User: The target is an immunoglobulin V-set domain-containing protein from Testudinoidea.

Target sequence: MAQSQPQEWGLAMGRAMELSGILGGSVTFPLEIPAAEQFEIAAWTVNTNSLVTVTPGKPPNVVLIDKKNYHGRLRILDESYSLQITHLRMEDTGQYRADVNTDKGSVTKRFTLRVYSKSALTQQGALLYPMSPFCTSL

Starting nanobody, numbered sequentially along the chain: QVQLQESGGGLVQAGGSLRLSCAASGNGFSELIIGWYRQAPGKEREFVAGIYRTTTNYADSVKGRFTISRDNAKNTVYLQMNSLKPEDTAVYYCAASYPEGYYEYWGQGTQVTVSS

A model of the two together, with the target as the first chain:
Amino acid sequence: MAQSQPQEWGLAMGRAMELSGILGGSVTFPLEIPAAEQFEIAAWTVNTNSLVTVTPGKPPNVVLIDKKNYHGRLRILDESYSLQITHLRMEDTGQYRADVNTDKGSVTKRFTLRVYSKSALTQQGALLYPMSPFCTSL
Amino acid sequence: QVQLQESGGGLVQAGGSLRLSCAASGNGFSELIIGWYRQAPGKEREFVAGIYRTTTNYADSVKGRFTISRDNAKNTVYLQMNSLKPEDTAVYYCAASYPEGYYEYWGQGTQVTVSS
Repeated sequence: MAQSQPQEWGLAMGRAMELSGILGGSVTFPLEIPAAEQFEIAAWTVNTNSLVTVTPGKPPNVVLIDKKNYHGRLRILDESYSLQITHLRMEDTGQYRADVNTDKGSVTKRFTLRVYSKSALTQQGALLYPMSPFCTSL
Repeated sequence: QVQLQESGGGLVQAGGSLRLSCAASGNGFSELIIGWYRQAPGKEREFVAGIYRTTTNYADSVKGRFTISRDNAKNTVYLQMNSLKPEDTAVYYCAASYPEGYYEYWGQGTQVTVSS
């Protein structure tokens, strides 16, 4: 039996990285640009809207596009150019995409972010904490 | 790391044919999902055709006119475009990913212009 085919391979070719965040916390969208490649630009989108563009610099040159929703809450990590959102809101839940150009070509990475409240996260504690104590149930 | 280079674009009259090539560098070509996308001026980039191993898929607008194929010995994917129409005018991009990978690799594109 051949390996299963990607279901929507003509619409989305790569897997989206699943990320979770806690309301009020922070999350990092990692970029892994090979050291042998020279970073030129990253364009970030959320759902279908432009979010931020980043070009090389010390510190990186950042142009925030979605100022209404993200002012003061985005950071670009100096060494990796990864995106970080701080002070997470429930509305930050969504589909994120990085379109990255280097001297070797263009790459796209996709992410699905879900933001949870502390109450919902406590109900799903098995996702973030060790399994419940086993000694209390026989 | 995958690098992609398209070639074979050009100017052709309606009803004509072109064959696009996408040469891939790196190991593991036979395991790549490879596809063609196109973007006309002022429009969003859209899927045209894809191939994974021997399985192919086509956008409805090109079924019966376009054929995607691959040559693993040459690390190359082809798009044979027949019965071309002016609405096929676009920049054609080759894209690739691994089935379990998080990255989509893109070529720089090749222009196809179909004149009436």

Model: All structures and binding effects discussed here are computed predictions, not measurements.

User: What does Asn57Met + Ser97Trp + Gly101Glu do to the nanobody?

Model: It ranks far worse, with no reliable binding geometry. In the starting design, which remains the baseline, these positions respectively touch target Trp9 and hydrogen-bond to the backbones of target Met13 and Arg15. The larger side chains may not fit, but no single replacement can be blamed.

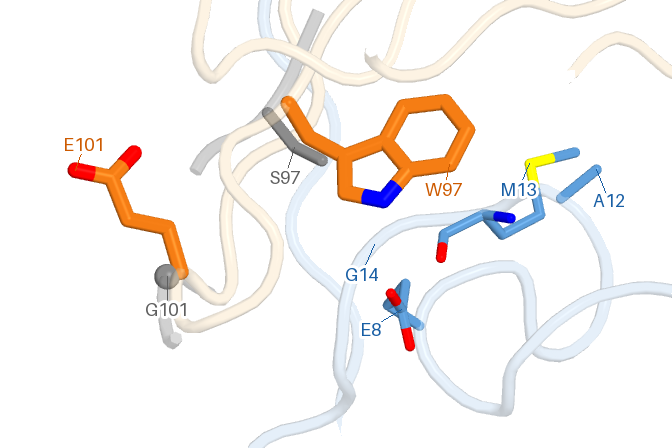
Ser97Trp and Gly101Glu near target Glu8, Ala12, Met13 and Gly14, with old side chains gray, new ones orange and target residues blue. Here and below, any dashes link polar atoms that lie close in one sampled model; the text counts only contacts that most of the models share.

User: What about Ala95Val, at the base of CDR3?

Model: This is expected to reduce affinity. Alanine grazes target Met13, valine grazes Ala12 instead, and binder Ser97 loses its hydrogen bond to the Met13 backbone. The added bulk may nudge the loop.

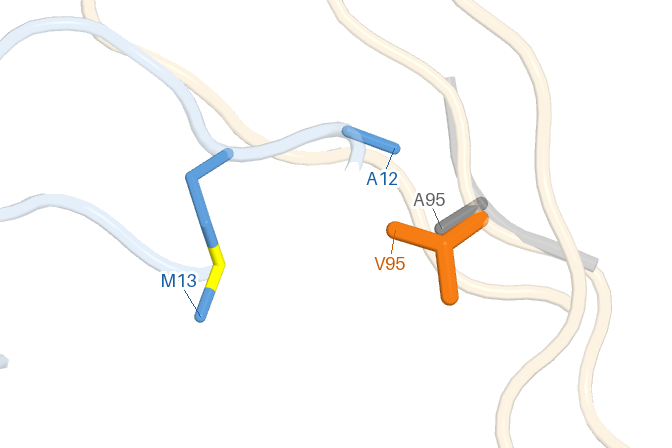
Ala95Val with target Ala12 and Met13.

User: And Ile33Leu + Asn57Tyr + Glu100Asp?

Model: The modelled interface improves, making this the baseline. In CDR1, Leu33 keeps target Trp9 and trades Met13 for Ala12. In CDR2, Tyr57 reaches target Ser4 and Glu8 as well as Trp9, while Asp100, like the glutamate, only brushes Arg15. Binder Tyr37 gains a hydrogen bond to Trp9, and Ser97 loses its bond to Met13. Broader packing around Trp9 plausibly helps, though the credit cannot be divided.

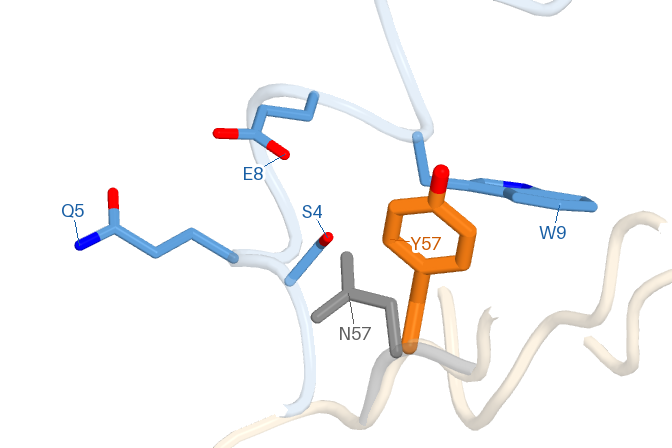
Asn57Tyr with target Ser4, Gln5, Glu8 and Trp9, the old binder overlaid on the new pose.

User: How does Leu33Tyr + Asp100Asn + Tyr105Leu fare?

Model: It is predicted to impair binding severely, and no dependable pose emerges. Baseline Leu33 rests on target Trp9 and Ala12, Tyr105 rests on Val107, and Asp100 has little contact. Disturbing both packing sites may be the problem.

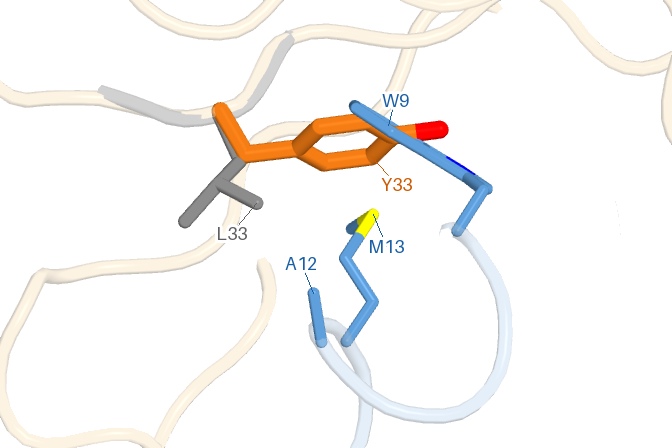
Leu33Tyr with target Trp9, Ala12 and Met13, overlaid on the earlier design's pose.

User: What happens with Glu104Ile in CDR3?

Model: It is expected to enhance affinity and joins the baseline. The salt bridge to target Arg110 disappears, but isoleucine keeps the backbone hydrogen bond to Thr108, packs against Gly14 and Thr108, and adds Met13. Binder Tyr103 also gains a hydrogen bond to the target Leu31 backbone. Nonpolar packing appears more valuable here than charge pairing.

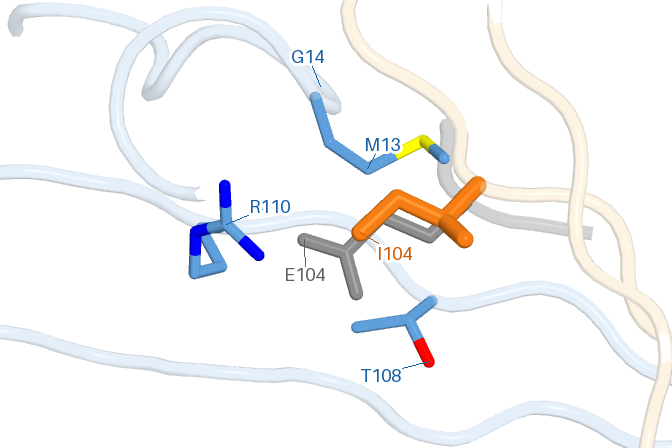
Glu104Ile with target Met13, Gly14, Thr108 and Arg110.

User: And Ser97Val?

Model: The modelled interface deteriorates sharply. Valine still touches target Met13 but lacks the hydroxyl for the hydrogen bond that serine now makes to the Gly14 backbone. Binder Gly101 also loses its bond to target Arg15, suggesting that serine helps position CDR3.

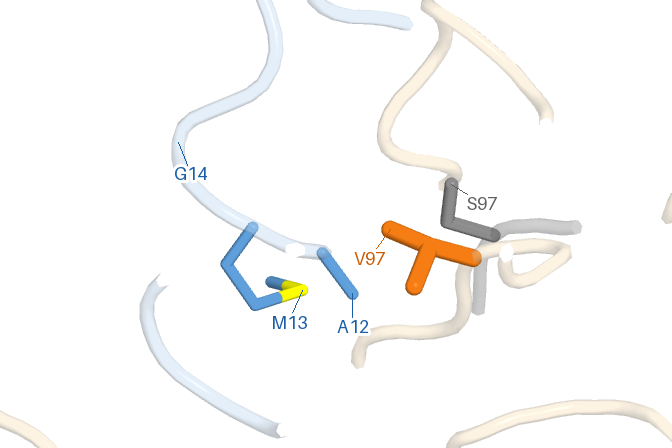
Ser97Val with target Ala12, Met13 and Gly14.

User: What comes of Ile51Arg + Ala95Ser + Tyr102Ile?

Model: It ranks far worse and yields no trustworthy pose. Ile51 and Ala95 have only marginal contacts, whereas Tyr102 lies across target Arg15, Ala16, Met17 and Lys109. Losing that ring is a plausible cause, though this trial does not isolate it.

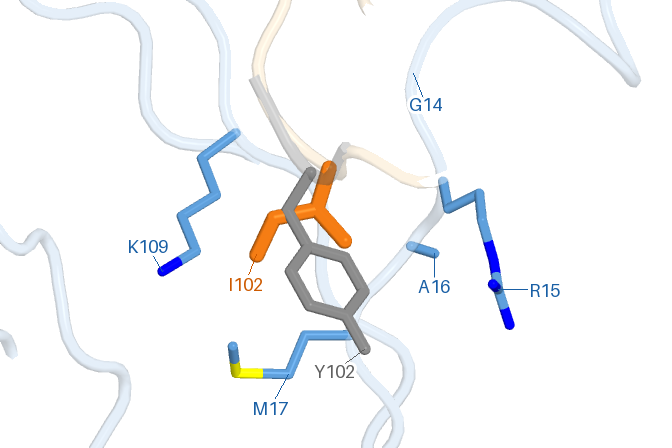
Tyr102Ile with target Gly14, Arg15, Ala16, Met17 and Lys109, overlaid on the earlier design's pose.

User: What does Tyr103Phe do?

Model: It is predicted to improve binding and is carried into the baseline. Removing the hydroxyl gives up hydrogen bonds to target Leu31 and Glu32, but the ring keeps Val107 and Lys109 and adds target Ile33. Binder Phe47 gains target Gln5, and Tyr57 swaps Ser4 for Pro6. This site seems to prefer a nonpolar side chain.

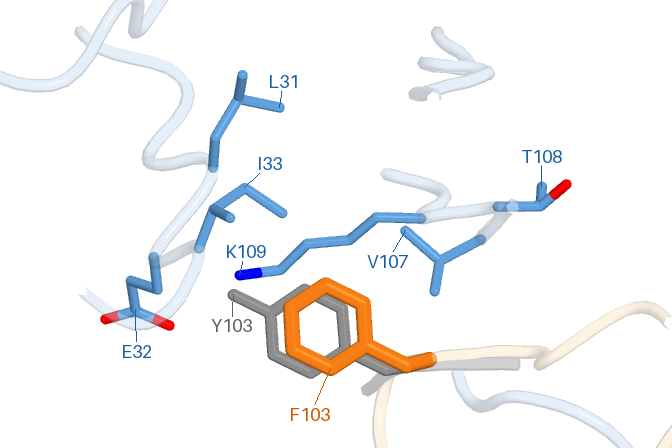
Tyr103Phe with target Leu31, Glu32, Ile33, Val107, Thr108 and Lys109.

User: How about Gly35Asp?

Model: This is expected to be a much weaker binder. Glycine sits just beside target Trp9; aspartate skims Trp9 and Gly10, and the pose moves. Binder Tyr37 loses its hydrogen bond to Trp9, and Phe47 leaves target Gln5 and Pro6. There is probably little room here for a side chain, especially a charged one.

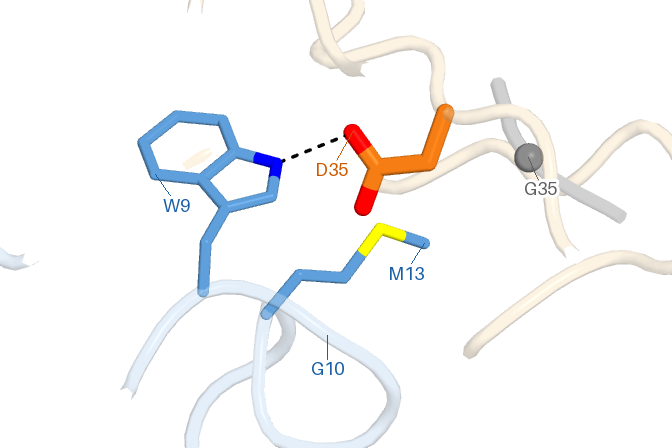
Gly35Asp with target Trp9, Gly10 and Met13.

User: And Gly50Phe + Ile51Thr + Asp100Gln?

Model: The modelled interface deteriorates greatly as the binder repositions. Gly50 and Ile51 border target Trp9 in the baseline. Now Phe50 meets target Ile41, Thr53 and Thr55, Thr51 has no stable partner, and Gln100 moves from Arg15 to Pro59. These contacts apparently cannot make up for binder Leu33 and Tyr37 losing Trp9.

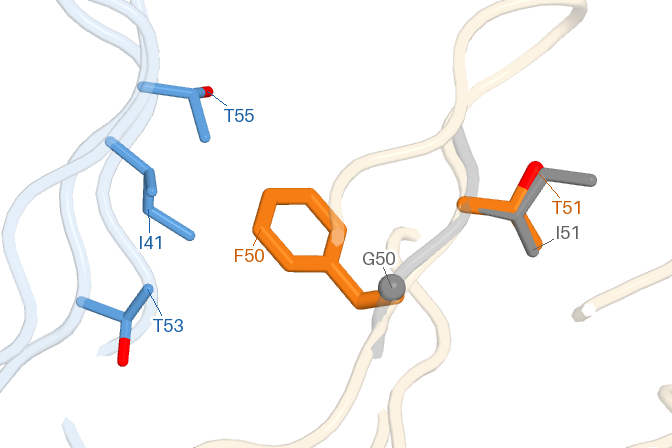
Gly50Phe and Ile51Thr with target Ile41, Thr53 and Thr55, the old binder overlaid on the new pose.

User: What about Gly101Ala?

Model: It ranks worse. The backbone bond to target Arg15 survives, and binder Asp100 even gains a salt bridge to it. However, Ser97 loses its bond to target Gly14 and Phe103 loses target Ile33. Glycine may permit a loop shape that alanine strains.

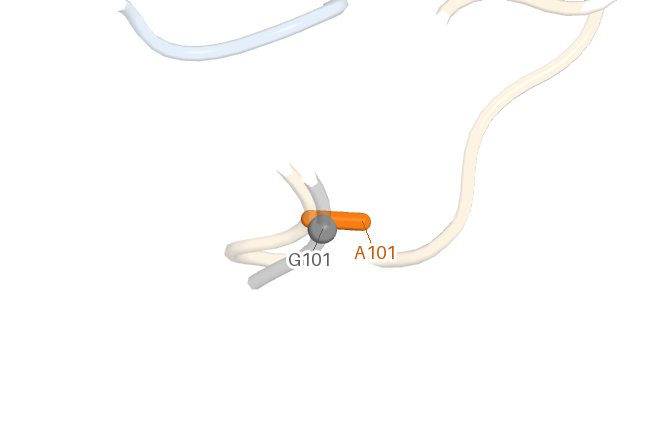
Gly101Ala, with no target residue near enough to draw.

User: And Phe103Leu?

Model: Predicted binding is essentially unchanged, and the baseline keeps phenylalanine. Leucine retains target Lys109 but loses Ile33 and Val107. The contacts do not explain why this costs so little.

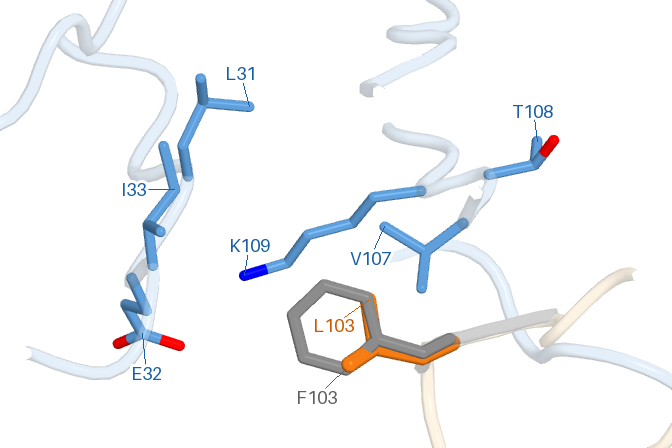
Phe103Leu with target Leu31, Glu32, Ile33, Val107, Thr108 and Lys109.

User: What of Leu33Tyr + Gly101Val + Phe103Leu?

Model: A large drop in affinity is expected, with an altered pose. Tyr33 keeps target Trp9 and Ala12, but Val101 loses the backbone bond to Arg15, and Leu103 holds only Lys109. Since Phe103Leu alone is neutral, suspicion falls on the other two replacements, particularly valine where even alanine is unfavorable.

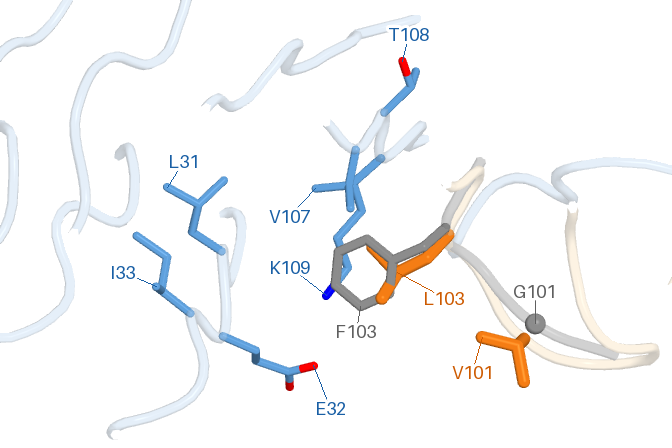
Phe103Leu and Gly101Val with target Leu31, Glu32, Ile33, Val107, Thr108 and Lys109.

User: What does Ile104Glu do on this baseline?

Model: It is predicted to impair binding heavily. The salt bridge to target Arg110 returns and the Thr108 backbone bond stays, but packing on Met13 and Gly14 goes, as does binder Phe103's contact with target Ile33. This reinforces the inference that nonpolar packing matters more here.

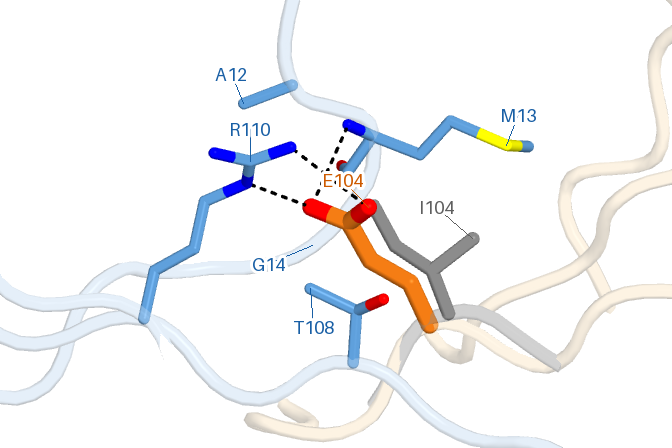
Ile104Glu with target Ala12, Met13, Gly14, Thr108 and Arg110.

User: How does Tyr105Ile do?

Model: It ranks far worse. Tyrosine lies against target Val107, while isoleucine only skims Ser106 and Val107. Binder Phe47 and Phe103 also lose contacts, so the broad ring may help seat the whole nanobody.

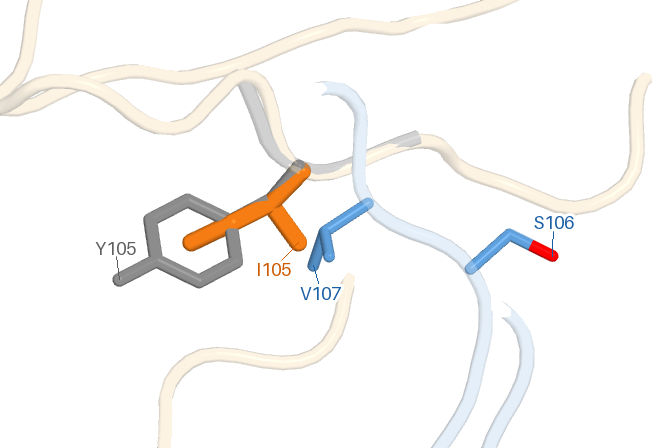
Tyr105Ile with target Ser106 and Val107.

User: And Gly35Ala + Ala96Ser + Asp100Gly?

Model: The model suggests a much weaker binder. Ala35 presses on target Trp9 and Met13, while positions 96 and 100 stay peripheral. As with Gly35Asp, binder Tyr37 loses its Trp9 bond and Phe47 loses target Gln5 and Pro6. That hints at crowding from even a methyl group, though the other replacements may contribute.

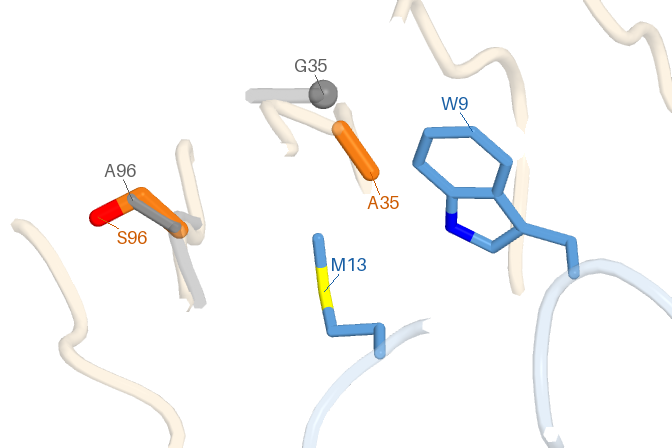
Gly35Ala and Ala96Ser with target Trp9 and Met13.

User: What about Gly35Leu + Ala95Ser + Ile104Val?

Model: It ranks far worse, with no credible pose. Leucine adds bulk beside target Trp9, serine adds polarity near Met13, and valine shortens the side chain covering Met13 and Gly14. Crowding at position 35 would fit the earlier trials, but these effects cannot be separated.

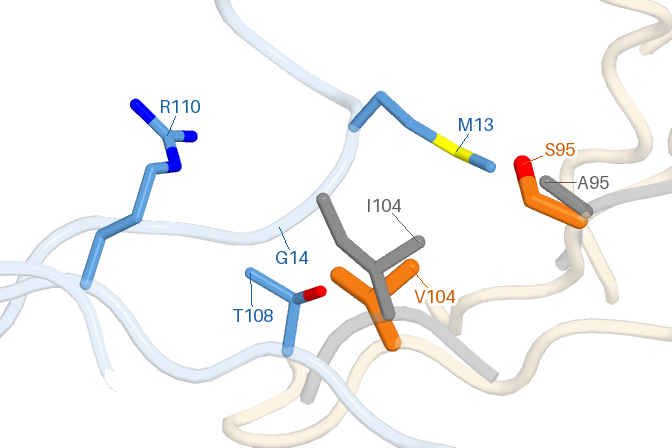
Ile104Val and Ala95Ser with target Met13, Gly14, Thr108 and Arg110, overlaid on the earlier design's pose.

User: Which design is best overall?

Model: The one carrying Ile33Leu + Asn57Tyr + Glu100Asp + Tyr103Phe + Glu104Ile. It ranks far better than the start, and its interface is confidently predicted.

Final sequence: QVQLQESGGGLVQAGGSLRLSCAASGNGFSELLIGWYRQAPGKEREFVAGIYRTTTYYADSVKGRFTISRDNAKNTVYLQMNSLKPEDTAVYYCAASYPDGYFIYWGQGTQVTVSS

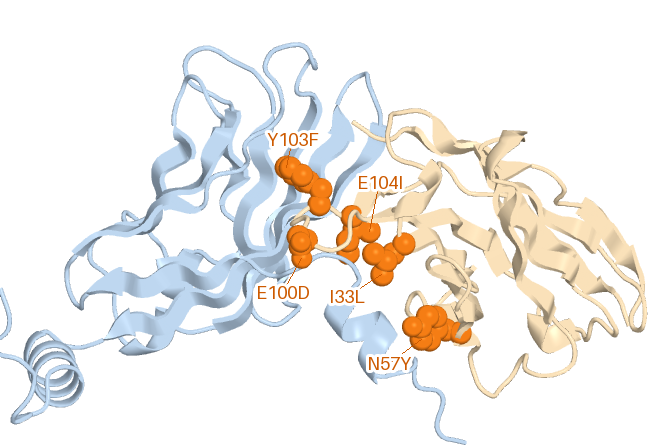
The final complex, with the target pale blue, the binder pale orange and side chains that differ from the start as orange spheres.

User: What does this target want from a binder?

Model: The predictions favor enclosing target Trp9 with binder Leu33, Phe47, Tyr57 and a hydrogen bond from Tyr37, while leaving space at Gly35. Along target Met13 to Arg15, they favor small residues: Ala95, Ser97 with its hydroxyl, and Gly101 with its backbone bond.

On the target strand from Ser106 to Lys109, the favored binder forms backbone bonds through Ile104 and Trp106 and packs with Tyr102, Phe103 and Tyr105. Position 104 does better with isoleucine than glutamate, and position 103 accepts phenylalanine or leucine.

The predictions argue against adding bulk at binder positions 35, 95 and 101, removing the hydroxyl at 97 or the ring at 105, and trading nonpolar packing for a salt bridge to target Arg110.